# Side-chain recognition between a minibinder and a UPF0102 protein

The target was UPF0102 protein G4N95_04805, from Chloroflexota.

Target sequence: MVKTNRQKFGYWGEGVAGEYLIKKGYIILDRNVRTPYGEIDLIAQEANVKSSGLLIFVEVKTRKTNTYGFPEDAITAQKREHMISSAEFYLQEHANFSGDWRIDVISIRKVKESKSLEIIHFENAVSE

Starting minibinder sequence: QSSVEEDSDGRRAIRIRISFREFIRDFASYLLSQLGPGASPEALRRVAAELRDADADIERDFQ

Backbone model:
Amino acid sequence: MVKTNRQKFGYWGEGVAGEYLIKKGYIILDRNVRTPYGEIDLIAQEANVKSSGLLIFVEVKTRKTNTYGFPEDAITAQKREHMISSAEFYLQEHANFSGDWRIDVISIRKVKESKSLEIIHFENAVSE
Amino acid sequence: QSSVEEDSDGRRAIRIRISFREFIRDFASYLLSQLGPGASPEALRRVAAELRDADADIERDFQ
């Protein structure tokens, strides 16, 4: 599939987020999971724990400009609801899982001045 | 280079920066890790094409 430059950066952003999580000691369990409530970009779990370890549902966002603070104002109440419902749907399909879970946001931007990518990982960014 | 920030509720934000060279190297490792043993030459060519495309896109943004 041919993608525009902006679609390509978003696509590579998910790959970057996955690599970042692997380097932090997570195992990527699934990618681009479709649910009735929306798509989950990444699902990860701590490598040192069996099926009862912390399960992380990850939303990956790519941005062009600096963003300050936690992403509360950047995510609508409706989007938050969809992210929670999607995570809960996944857990129902994987009834073996009994550990804790949370929803994280990973934000990625190109930094032209230093020819680098800036990754900001917001842990537990969507909670209720 | 990294930093960790924490809000009043104990939530963490971890900020890191990686070079474009480091990104390409790590992305290549990631793509290769998705291939099973005995990956076909065709699959390897697709990985190479993906990396060239990523490198070109990143360089374009610095012009």

Nothing was measured in a laboratory; every structure and outcome was a computed prediction.

## The paired strand and the tail

The first round introduced Ile18→Leu, and predicted binding persisted essentially unchanged from the starting design. Both residues, in the binder's second strand, formed a backbone hydrogen bond with target Leu117. Leucine lost the packing against that residue but still met target Ile119, which apparently sufficed. The starting design remained the current lead.

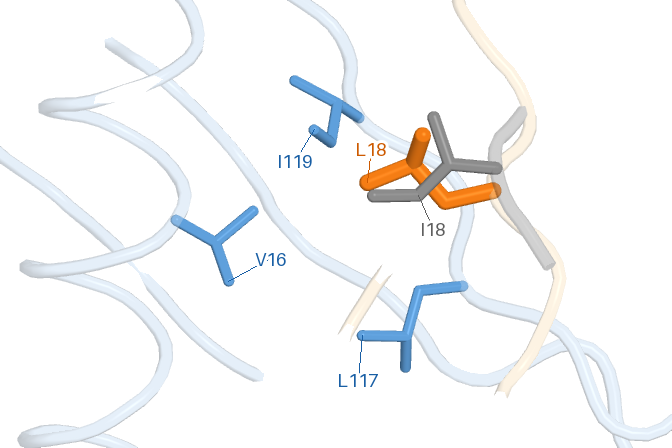
Ile18→Leu near target Val16, Leu117 and Ile119, with the old side chain gray, the new one orange and target residues blue. Only one of the repeated predictions is pictured each time, with dashes for its possible hydrogen bonds; the text goes by what most predictions agree on, which may be fewer bonds.

The predicted effect of Phe62→Leu on binding, judged against the current lead, was neutral. In the binder's tail, phenylalanine had rested against target Val111 and Lys112, whereas the smaller leucine kept only Lys112. The ring's extra reach seemed to matter little, and the substitution was not retained.

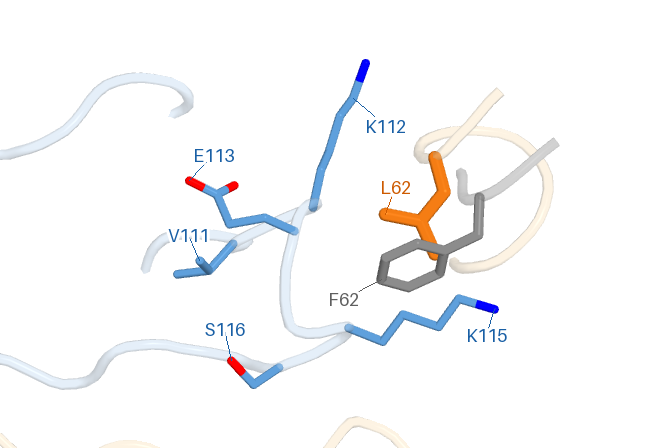
Phe62→Leu beside target Val111, Lys112 and Lys115.

Modelling placed Arg11→Lys with Arg15→Phe, both in the second strand, level with the current lead. Lysine gave up a salt bridge to target Glu72 and packing against target Phe70 and Asn124. Phenylalanine stayed against target Ile120 but could not preserve the salt bridge to target Glu118. Neither ion pair appeared essential, though both arginines were kept.

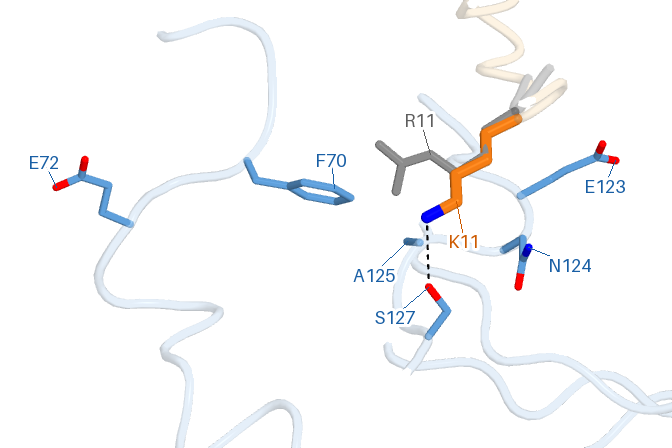
Arg11→Lys with target Phe70, Glu72, Glu123 and Asn124.

## The helices and the flanking strands

The variant carrying Ser19→Asn and Ala54→Lys was predicted to be a worse binder than the current lead. Position 19, in the second strand, only grazed target Lys115 and Ser116 in either form. Position 54, in the second helix, still met target Trp12, but binder Asp57 lost its contact with that ring. A long, charged lysine may have suited this aromatic surface poorly, although neither substitution was tested alone.

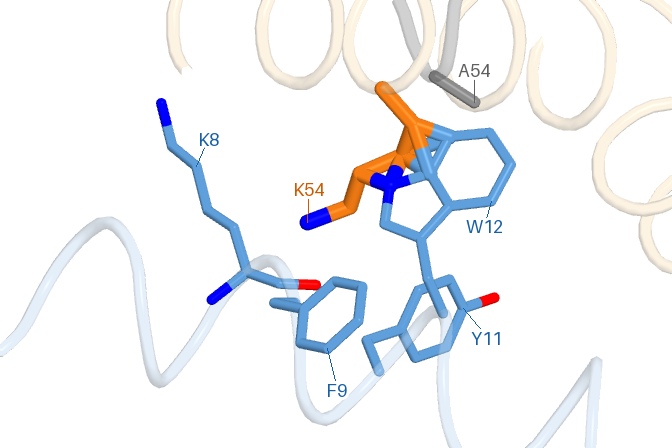
Ala54→Lys near target Lys8, Phe9, Tyr11 and Trp12.

A variant with Ser2→Glu and Asp26→Leu was built next and was predicted to be by far the stronger binder. In the first strand, serine had made no steady target contact, while glutamate formed a salt bridge with target Lys24. In the first helix, aspartate had paired with target Lys23 but lain close to the like charge of target Glu19. Leucine removed that repulsion and packed against target Val16 and Glu19. The new ion pair, the nonpolar packing and the relief of repulsion could each have contributed. Both substitutions were carried forward in the current lead.

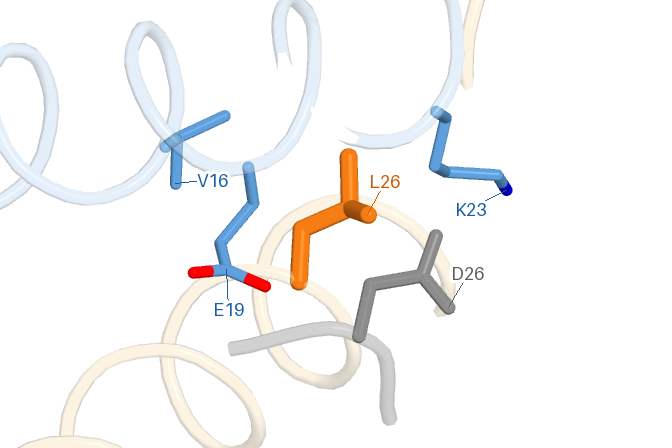
Asp26→Leu among target Val16, Glu19 and Lys23.

With Ser19→Tyr, predicted binding deteriorated relative to the current lead. The large ring merely brushed target Ser114, Lys115 and Ser116, while binder Ile18 lost its packing against target Ile119, and binder Phe20 against target Ser116. The added bulk may have disturbed its neighbours without finding a surface of its own.

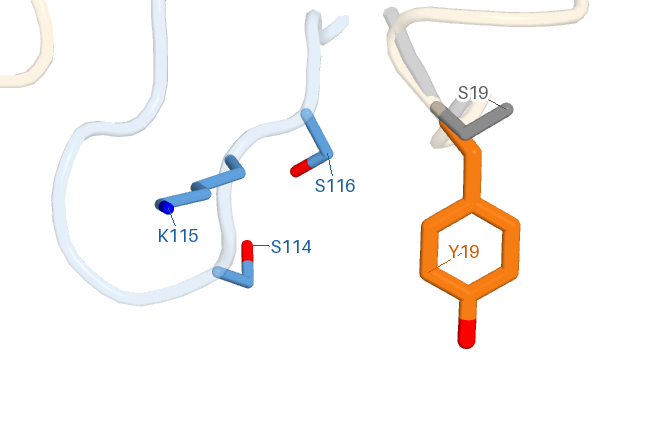
Ser19→Tyr beside target Ser114, Lys115 and Ser116.

The computed effect of Ile14→Gln with Glu50→Trp was a large reduction in binding from the current lead. In the second strand, glutamine kept the backbone bond to target His121 but exchanged packing against target Glu123 for hydrogen bonds to that residue and target Lys24. In the second helix, tryptophan lay against target Lys8 and Trp12, where glutamate had made little contact. Elsewhere, binder Ile18, Phe23 and Leu26 each lost some packing. A polar strand residue or a bulky helix residue might have unsettled the fit, but their effects could not be separated.

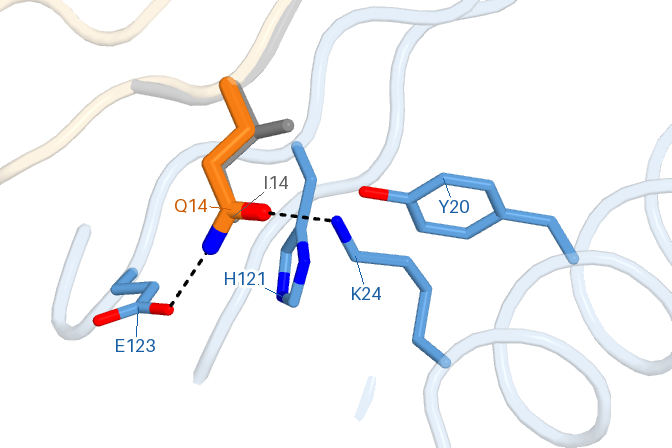
Ile14→Gln with target Tyr20, Lys24, His121 and Glu123.

Prediction placed Arg17→Gly with Phe27→Trp below the current lead. Glycine removed the second strand's packing against target Val111 and Ser116. In the first helix, tryptophan kept target Tyr11 and Trp12 and also reached Gly15 and Val16. Glycine's flexibility may have weakened the strand, or the larger ring may have crowded the helix.

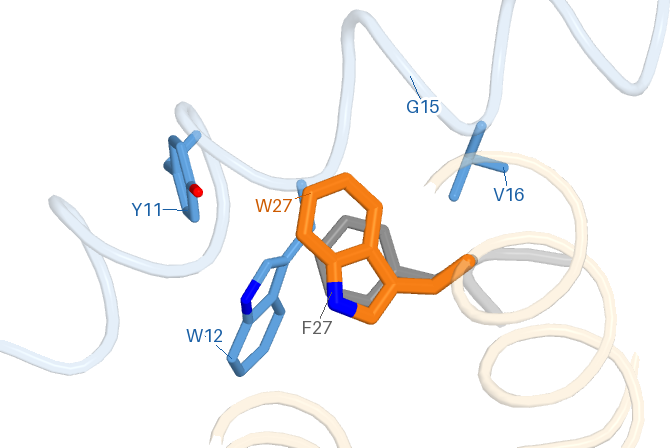
Phe27→Trp near target Tyr11, Trp12, Gly15 and Val16.

Toward the target, the Tyr30→Ala variant was a worse predicted binder than the current lead. This first-helix position still touched target Gly15 and Glu19 but no longer reached target Arg31, and binder Leu26 lost contact with target Glu19. The ring probably supplied useful packing that a methyl group could not.

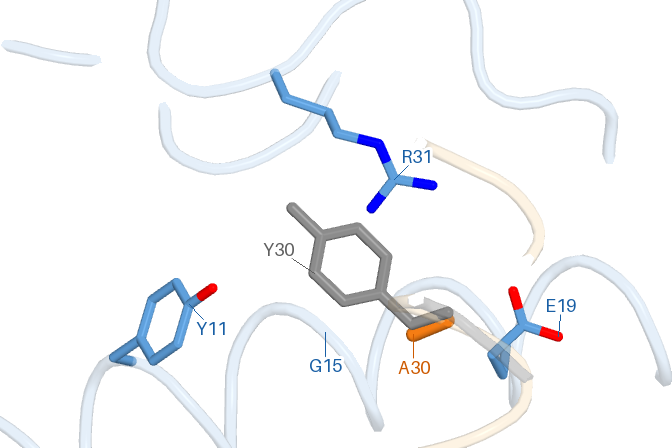
Tyr30→Ala with target Tyr11, Gly15, Glu19 and Arg31.

## The strand ends and the tail

Built from the current lead, the variant with Arg11→Gly and Asp61→Val was modelled as neither stronger nor weaker. Glycine lost the strand's packing against target Asn124. In the tail, valine traded a salt bridge with target Lys64 for packing against target Asn5, Phe9 and Trp12. The effects may have been small or may have cancelled, and neither substitution was kept.

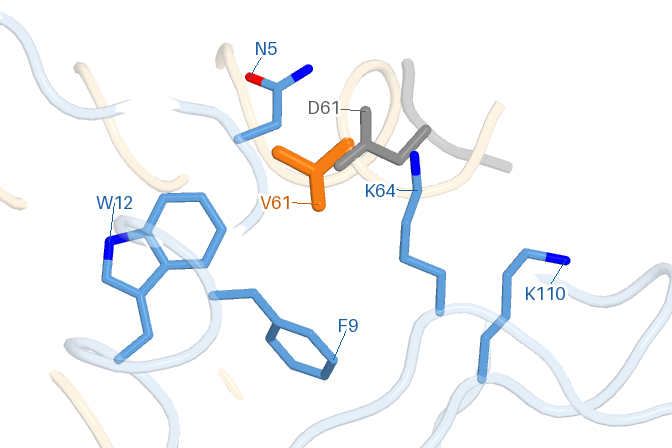
Asp61→Val with target Asn5, Phe9, Trp12 and Lys64.

After Ser19→Thr, predicted binding stayed about that of the current lead. Threonine, like serine, only skimmed target Lys115, Ser116 and Leu117. A small hydroxyl-bearing side chain seemed to be tolerated where tyrosine had not been, and serine stayed.

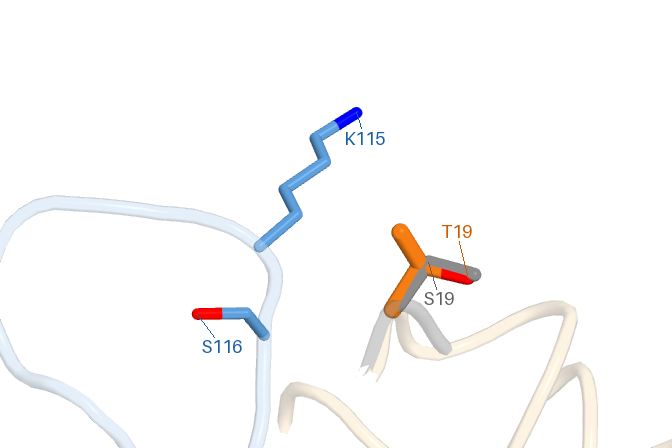
Ser19→Thr beside target Lys115 and Ser116.

Judged against the current lead, the expected effect of Phe62→Ile on binding was neutral. Phenylalanine had here packed against target Lys110 and Leu117, whereas isoleucine made only glancing contact with target Asn5. As with leucine earlier, the result suggested that this tail position contributed little. Phenylalanine was retained.

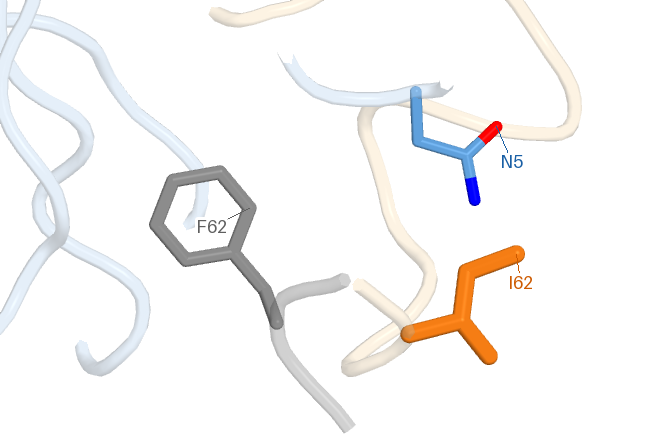
Phe62→Ile near target Asn5, with the old binder laid onto the new pose.

## The surface around target Trp12 and the strand pairing

Modelling ranked Asp57→Ile above the current lead. In the second helix, aspartate had formed a salt bridge with target Lys8 while touching target Trp12. Isoleucine gave up the ion pair and packed against target Asn5 and Trp12, and binder Ile58 and Arg60 gained backbone hydrogen bonds to target Lys110. A branched hydrocarbon plausibly suited the indole surface better than a carboxylate did. This variant became the current lead.

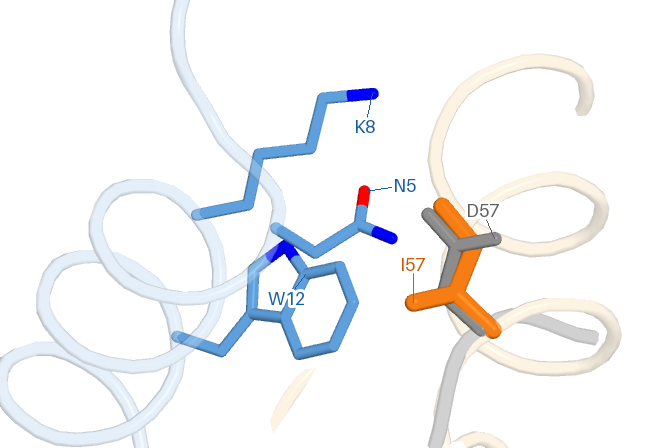
Asp57→Ile among target Asn5, Lys8 and Trp12.

The Gln34→Lys variant was predicted to be about as good a binder as the current lead. In the first helix, glutamine had scarcely reached target Arg31, while lysine formed a hydrogen bond to target Tyr11. Competition from water may have left that bond worth little, and lysine was not adopted.

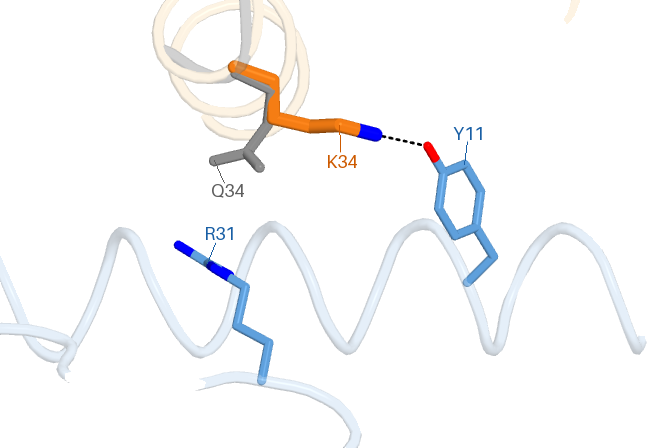
Gln34→Lys with target Tyr11 and Arg31.

Ile16→Val and Phe27→Leu were made together in the current lead, leaving predicted binding neither stronger nor weaker. Valine preserved the strand's backbone bond to target Ile119 but lost packing against that residue and target Tyr20. In the first helix, leucine kept target Trp12 and released Tyr11. Smaller nonpolar residues thus appeared acceptable, but were not carried forward.

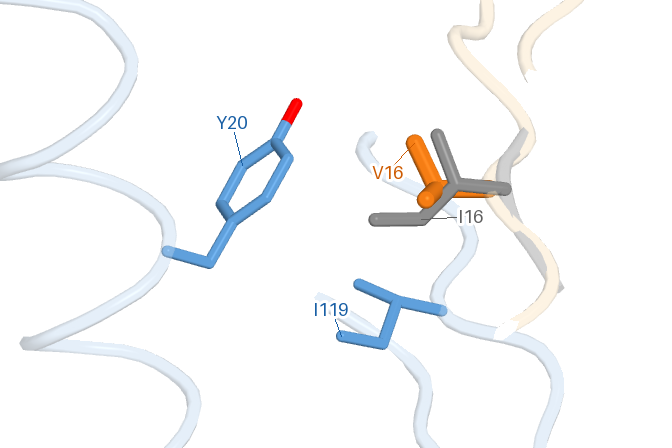
Ile16→Val beside target Tyr20 and Ile119.

With Ile57→Tyr, computed binding deteriorated relative to the current lead. Tyrosine kept the contacts with target Asn5 and Trp12 and added target Phe9. However, binder Ile58 lost target Trp12, and binder Phe62 lost target Asn5 and Phe9. The larger ring may have gained its place at its neighbours' expense.

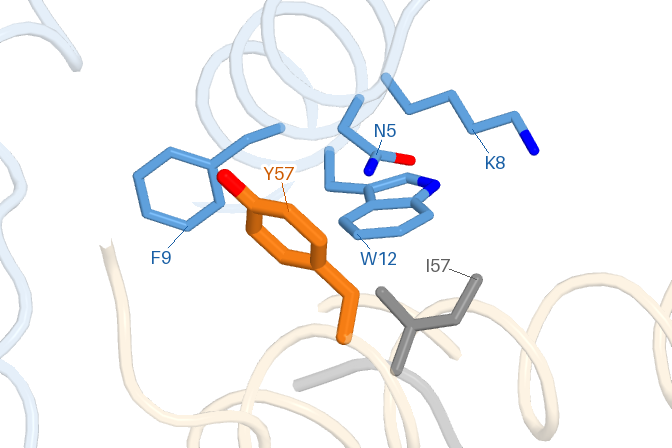
Ile57→Tyr among target Asn5, Lys8, Phe9 and Trp12.

## The interface as a whole

The best design carried Ser2→Glu, Asp26→Leu and Asp57→Ile. It was predicted to bind far better than the starting design, with a confidently modelled interface.

Final sequence: QESVEEDSDGRRAIRIRISFREFIRLFASYLLSQLGPGASPEALRRVAAELRDADAIIERDFQ

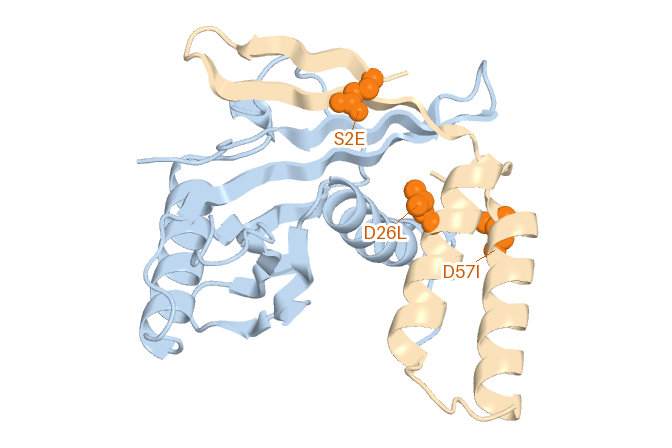
The final complex, with the target pale blue, the binder pale orange and side chains that differ from the start as orange spheres.

The predictions favored a binder strand whose positions 12, 14, 16 and 18 paired through the backbone with target Glu123, His121, Ile119 and Leu117. Conservative nonpolar replacements were tolerated at 16 and 18. Alongside it, they favored largely nonpolar helix faces over target Phe9, Trp12 and Val16, built from binder Phe23, Leu26, Phe27, Ala54, Ile57 and Ile58. The clearest single-position evidence supported a branched aliphatic residue at binder position 57 and tyrosine's reach at 30. An acid at 2, facing target Lys24, and an uncharged residue at 26, beside target Glu19, were favored as a pair.

The predictions disfavored tyrosine at binder positions 19 and 57 and truncation at 30. Asn19 with Lys54, Gln14 with Trp50, and Gly17 with Trp27 were disfavored as combinations, while the changes tried at 11, 15, 34, 61 and 62 made little difference. Added bulk tended to fare poorly when neighbouring residues lost their packing, even where it brought new contacts.